# A nanobody against an acidic face of a DUF1877 protein

A surface rich in carboxylates is well solvated, and a binder must compensate for the water it displaces. This site on a DUF1877 family protein from Streptomyces posed that problem, with aspartates and glutamates lying among nonpolar side chains on helices, loops and strands.

Target sequence: MEFFIAPDDEAAAQVKGFGTRGAFEAVPGGIYDPSDAVVEWESLFTGTSPQVLMQAGEPRIITEITNDGCYVFVVSDRVMALLATADEASLAGVAQGWAQLRQGDGEDIHEEEAFAHLGALADLARSAVGQGARLYCSVT

Starting nanobody: EVQLVESGGGVVQPGGSLRLSCVASRIDRRLRFVAWYRQTPGNQRDWLATINRYGRTLYADSVKGRFTVSRDNAKNTVYLQMNSLRPEDTALYYCRDKVYDYWGQGTLVTVSS

Co-folded model of the target and the binder:
């Protein structure tokens, strides 16, 4: 799966099971559930529980779910702004908390990898803000 | 190496019910992001339902209202409850761990009068 930037939902919805294939600025995801991750990152930044965020409908899926179970969701403008404006200490704190959640599930993502990954996503979020675009994720 | 194991398949009459189970071959693999699929001979696997870590569920239109995906975290088991079964539900049913892309070998469901 990939995180990418696109000007709007219509453009983002063109991403199907083939991925972005260089059509959009993108960061490869990892071995984790990205729909949970964006909610967990917001929770770690803000203290709002993941359950509250999901009950509010986060993240919003913008496509039909394909016959192979693939879809695209939009990363909320709140999470995009949090990533785009985070300083290094704030990203490190979120990375530490997120790595603990992943290890608690037996998933192999450690602090250094989480920090590098969130840093790449922060760069992507800053690029999206600078272009007046939005941040999306293609789930495969 | 981790594999998923489906169980609970069998033969049932139209209108009947079955509950499928999905477990991991290793006890240290937590089933958090799991999807169910089915396959008939000569066709691609069709997505049916997904459950995430927090219990959010998604369903294909073909099974919405008849199938329910759930998880028992204490047993590390994901279920697919199938109600109001029809002959077109006859297929090999698979679970998939979407985090690591692990699959099972499938469990056969036959719906026949």
């Amino acid at each position: 799966m990939e995180f990418f930037i696109a000007p709007d939902d219509e453009a983002a919805a063109q991403v199907k099971g083939f991925g972005t294939r260089g059509a959009f600025e993108a960061v490869p995801g990892g071995i984790y559930d990205p729909s949970d991750a964006v909610v967990e990152w917001e929770s770690l930044f803000t203290g709002t529980s993941p359950q509250v965020l999901m009950q509010a409908g986060e993240p919003r899926i913008i496509t039909e779910i394909t016959n192979d179970g693939c879809y695209v969701f939009v990363v909320s403008d709140r999470v995009m702004a949090l990533l785009a404006t985070a300083d290094e200490a704030s990203l490190a704190g979120v990375a530490q908390g997120w790595a603990q959640l992943r290890q608690g599930d037996g998933e192999d993502i450690h602090e250094e990898e989480a920090f590098a990954h969130l840093g790449a996503l922060a760069d992507l979020a800053r690029s999206a803000v600078g272009q007046g675009a939005r941040l999306y994720c293609s789930v495969t | 190496e981790v594999q998923l194991v489906e169980s609970g398949g069998g033969v049932v009459q139209p209108g009947g019910s079955l509950r499928l189970s999905c477990v991991a071959s290793r006890i240290d693999r937590r089933l958090r992001f799991v999807a169910w699929y089915r396959q008939t001979p000569g066709n691609q696997r069709d997505w049916l339902a997904t459950i995430n870590r927090y219990g959010r569920t998604l369903y294909a239109d073909s099974v919405k209202g008849r199938f329910t995906v759930s998880r028992d975290n204490a047993k590390n088991t994901v279920y697919l409850q199938m109600n109001s079964l029809r002959p077109e539900d006859t297929a090999l049913y698979y679970c998939r761990d979407k985090v690591y892309d692990y699959w099972g070998q499938g469990t056969l469901v036959t719906v026949s009068s």

All structures and binding changes below were computed by a model, and none was measured. Residues are numbered sequentially along each chain, without an antibody scheme. Each mutant was made from the current lead, the best design up to that point.

In the starting model, the binder's CDR1 loop faced target Asp33, Asp105 and Glu107. CDR2 lay against the helices bearing target Asp36 and Met54, CDR3 reached target Ile31, and the framework met the loop around target Asn67.

## The acidic loop and its neighbours

The first mutant carried methionine in place of Phe33, serine in place of Arg96 and isoleucine in place of Val99. The predicted outcome was a loss of affinity. Methionine still rested against target Asp33, and position 96 had little contact to lose. Isoleucine exchanged target Glu107 for Asp33, while binder Arg29 lost its salt bridge to that glutamate. No single edit could be blamed.

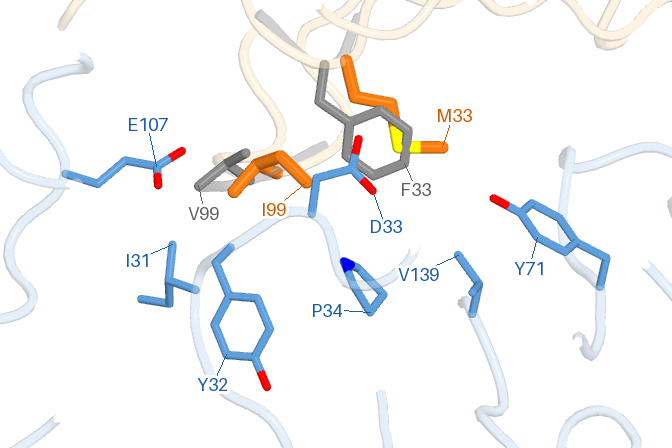
Isoleucine in place of Val99 and methionine in place of Phe33 near target Ile31, Tyr32 and Asp33, with old side chains gray, new ones orange and target residues blue. In every panel, a dashed line is a polar contact in that particular model; a bond that most other predictions lack is treated as absent in the text.

Tyrosine in place of Arg32, with lysine in place of Val99, left predicted affinity about as it was. Position 32 gave up its salt bridge to target Asp105. In a shifted pose, the new lysine lay against that aspartate and hydrogen-bonded to its backbone, so one cation may have stood in for another.

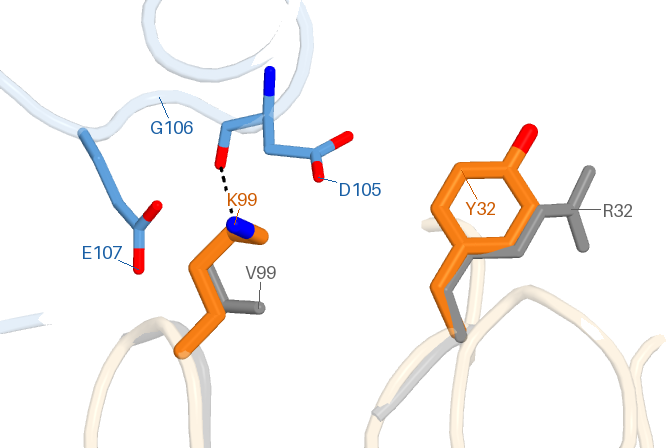
Lysine in place of Val99 and tyrosine in place of Arg32 near target Asp105 and Glu107, with the old binder laid onto the new pose.

## The helical face

With histidine in place of Arg29 and isoleucine in place of Tyr54, the binder was predicted to bind far worse. The CDR2 tyrosine had touched target Asp36, Glu40, Pro50, Gln51 and Met54, with a hydrogen bond to Glu40. Isoleucine, shorter and nonpolar, reached only the methionine. This plausibly explained much of the drop, although position 29 also lost its salt bridge to target Glu107.

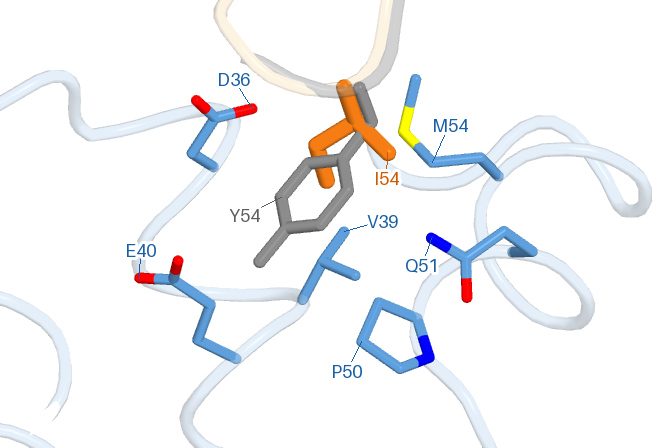
Isoleucine in place of Tyr54 among target Asp36, Glu40, Pro50 and Met54.

Judged against the current lead, a mutant with lysine in place of Arg32 and tryptophan in place of Tyr54 had a far looser modelled hold. Tryptophan kept most of the tyrosine's neighbours but lost target Glu40, suggesting that an aromatic ring without the phenolic hydroxyl was not enough. Lysine, meanwhile, traded the salt bridge with target Asp105 for a hydrogen bond to its backbone.

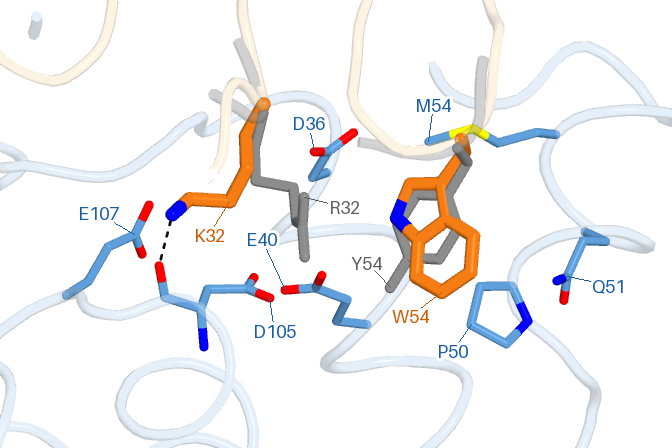
Tryptophan in place of Tyr54 and lysine in place of Arg32, with target Glu40, Met54 and Asp105.

The complex bearing aspartate in place of Asn52 and lysine in place of Arg96 was computed to be about as tight as the current lead's. Asparagine's hydrogen bond to target Asp36 gave way to a negative charge beside both Asp33 and Asp36 of the target. A new salt bridge from binder Arg56 to the latter may have offset the repulsion. The lysine found no lasting partner.

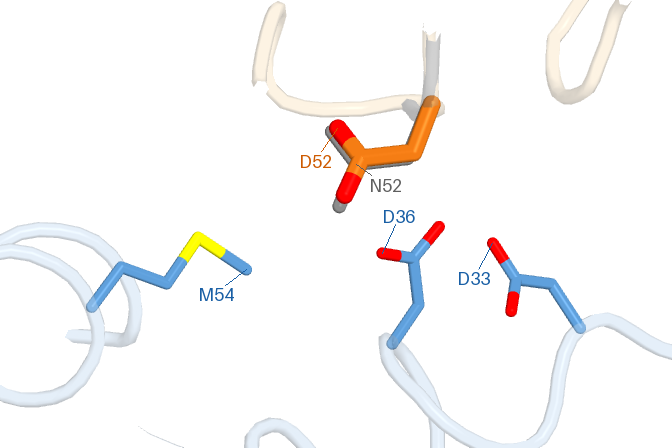
Aspartate in place of Asn52 beside target Asp33, Asp36 and Met54.

For leucine in place of Tyr54, arginine in place of Leu58 and leucine in place of Arg96, the prediction was a large loss of affinity. The model could not place this binder reliably, so no new contacts could be read. Removing the tyrosine was one possible cause, and putting a charge where leucine had met target Ile61 and Ile65 was another.

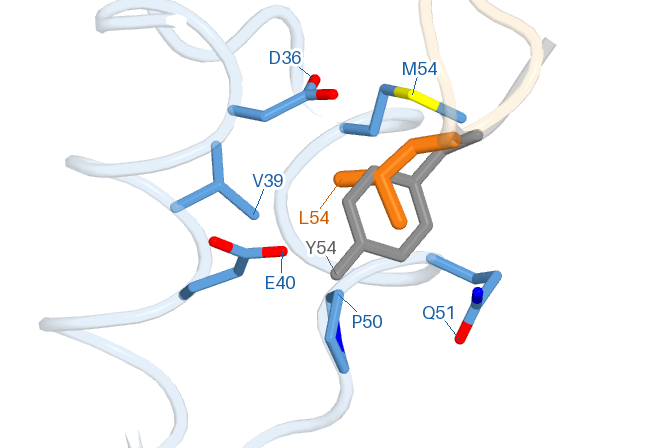
Leucine in place of Tyr54, with target Asp36, Glu40, Pro50 and Met54.

## Around target Asp33 and the strands

Leucine in place of Arg29, histidine in place of Phe33 and tyrosine in place of Lys98 left expected affinity essentially unchanged. Histidine added a hydrogen bond to target Asp33. Tyrosine bonded to the backbone of target Thr140 instead of Gly69 and leaned on target Asp33 and Val139. These gains may have balanced the salt bridges lost at binder positions 29 and 32.

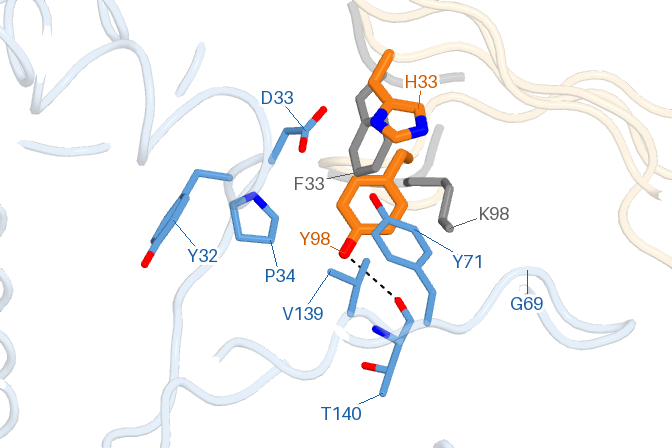
Tyrosine in place of Lys98 and histidine in place of Phe33 near target Asp33, Val139 and Thr140.

Given valine in place of Arg32 and histidine in place of Lys98, the binder ended up binding worse in the model. The salt bridge to target Asp105 and the hydrogen bond to target Gly69 disappeared, and both new side chains only grazed the surface. Binder Arg53 gained salt bridges, however, so the contacts explained the decline only in part.

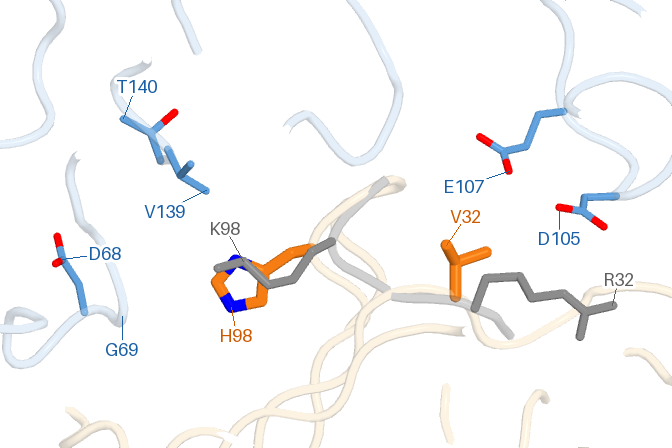
Histidine in place of Lys98 and valine in place of Arg32, with target Gly69, Asp105 and Glu107.

With tryptophan in place of Phe33, tyrosine in place of Asn52 and isoleucine in place of Val99, the predicted hold was looser than the current lead's. Tryptophan added contact with target Val139, while tyrosine left target Asp36 to touch Ser35 and hydrogen-bond to Tyr71. Binder positions 29, 99 and 100 all lost contacts with target Glu107, which may have outweighed those additions.

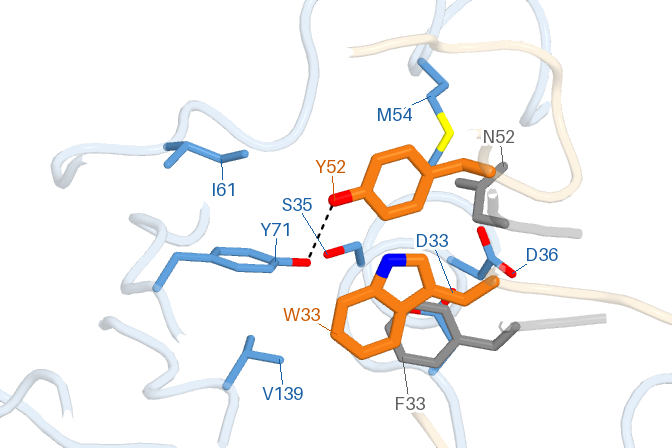
Tyrosine in place of Asn52 and tryptophan in place of Phe33 near target Asp33, Ser35 and Tyr71.

The complex with lysine in place of Arg30 and arginine in place of Lys98 was predicted to be tighter, and this mutant replaced the starting design as the current lead. Lysine stayed against target Asp105 and added a hydrogen bond to the backbone of Gly104. Arginine bonded to the backbone of target Thr140 as well as Gly69. Both edits preserved charge while adding backbone partners, and either could have supplied the gain.

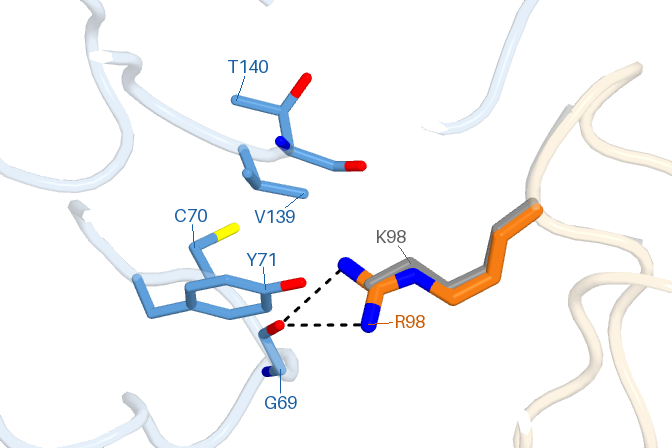
Arginine in place of Lys98 near target Gly69 and Thr140.

For arginine in place of Phe33, tryptophan in place of Asn52 and methionine in place of the new Arg98, the predicted outcome was a gain of affinity. This became the current lead, with Lys30 retained. Where phenylalanine had merely rested on target Asp33, arginine formed a salt bridge and also touched Tyr71. Tryptophan, in contrast to the small asparagine, spread across target Met54, Ile61, Ile65 and Tyr71, hydrogen-bonding to the last. Charge pairing and nonpolar burial together probably outweighed the hydrogen bonds lost at binder positions 98 and 30.

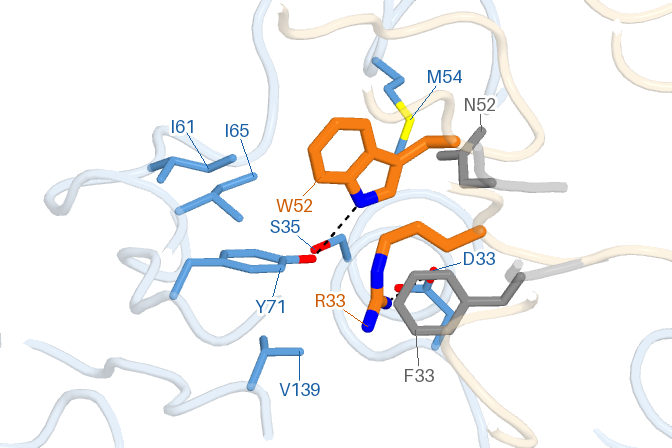
Tryptophan in place of Asn52 and arginine in place of Phe33, with target Asp33, Met54, Ile61, Ile65 and Tyr71.

## The helices and the adjoining isoleucines

Aspartate in place of Tyr54, with phenylalanine in place of both Leu58 and Tyr100, greatly weakened predicted affinity. The phenylalanines kept their predecessors' contacts, and the one at position 58 added target Ile61. Aspartate retained only target Met54, losing the bond to Glu40. A short anion near acidic residues seemed the likeliest source of the damage.

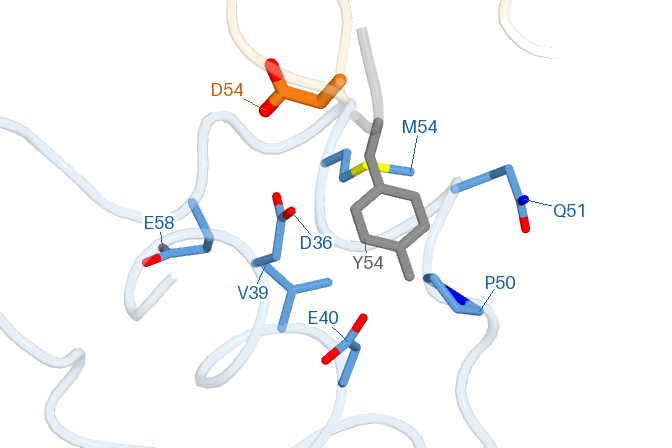
Aspartate in place of Tyr54 among target Asp36, Glu40 and Met54.

As for isoleucine in place of Arg29, arginine in place of Tyr54 and threonine in place of Arg56, the binder was expected to bind far worse. No trustworthy pose emerged. In the current lead, binder Arg29 had hardly met the target, whereas Arg56 had lain along target Met54 and Ile61 and bonded to the backbone of Pro59. Positive charge apparently could not replace the tyrosine's fit, though losing Arg56 may have contributed.

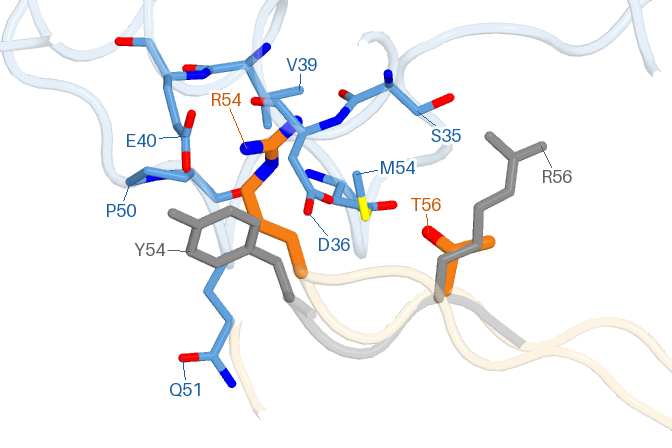
Arginine in place of Tyr54 and threonine in place of Arg56 near target Asp36, Glu40 and Met54, with the mutant laid onto the earlier design's pose.

Against the current lead, threonine in place of Asp28 and alanine in place of Leu58 gave a modelled hold neither clearly firmer nor looser. Threonine brushed target Asp105 and Gly106, where aspartate had made no stable contact. Alanine scarcely reached target Ile65, suggesting that the leucine's packing there was dispensable.

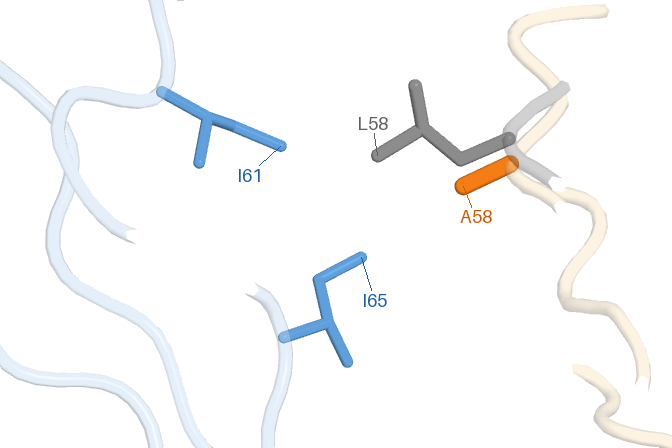
Alanine in place of Leu58 beside target Ile61 and Ile65.

The complex with phenylalanine in place of Lys30, tyrosine in place of Gly55 and lysine in place of Arg56 was predicted to be about as tight as the current lead's. Phenylalanine largely withdrew from target Asp105, while tyrosine gained target Gln51. Lysine kept arginine's contacts with target Met54 and Ile61 and bonded to the backbone of Gly57 instead of Pro59, apparently an even exchange.

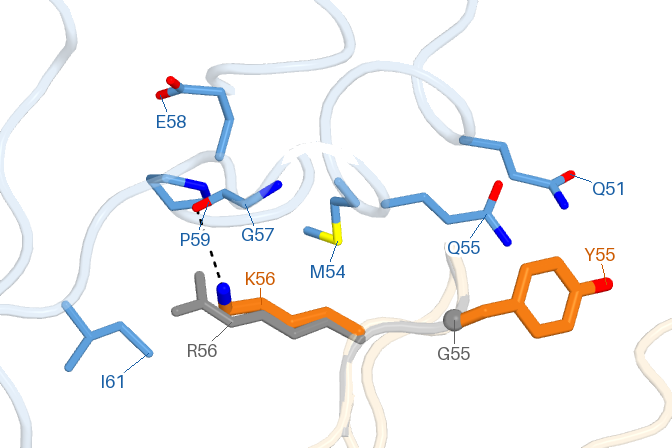
Lysine in place of Arg56 and tyrosine in place of Gly55 near target Gln51, Met54, Gly57 and Pro59.

## The interface as a whole

The best design carried lysine in place of Arg30, arginine in place of Phe33, tryptophan in place of Asn52 and methionine in place of Lys98. Its interface was modelled with confidence, and its predicted binding was far better than the starting nanobody's.

Final nanobody: EVQLVESGGGVVQPGGSLRLSCVASRIDRKLRRVAWYRQTPGNQRDWLATIWRYGRTLYADSVKGRFTVSRDNAKNTVYLQMNSLRPEDTALYYCRDMVYDYWGQGTLVTVSS

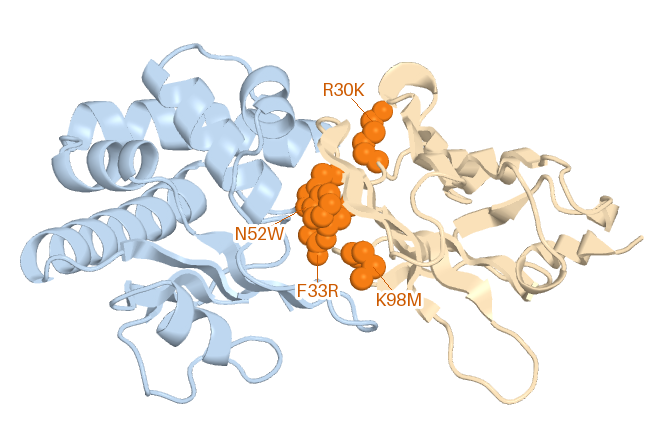
The whole final complex, with the target pale blue, the binder pale orange and side chains that differ from the start as orange spheres.

Above all, the predictions favored tyrosine at binder position 54, its ring against the helices and its hydroxyl available to target Glu40. Every mutant replacing it, whether with an aliphatic, charged or larger aromatic residue, fared far worse, although each carried other edits. They also favored arginine at 33, paired with target Asp33, together with tryptophan at 52 over the nonpolar patch. The separate contributions of these two remained unresolved.

Around this core, the favored design set cations at 30, 32 and 53 against the loop bearing target Asp105, placed Val99 and Tyr100 on target Ile31, and hydrogen-bonded through its framework to target Asn67. Binder positions 29, 30, 58 and 98 accepted quite different side chains in some combinations. Besides replacing Tyr54, the predictions argued more tentatively against isoleucine at 99, seen only in mutants that declined, and against removing the cations at 32 and 98 together.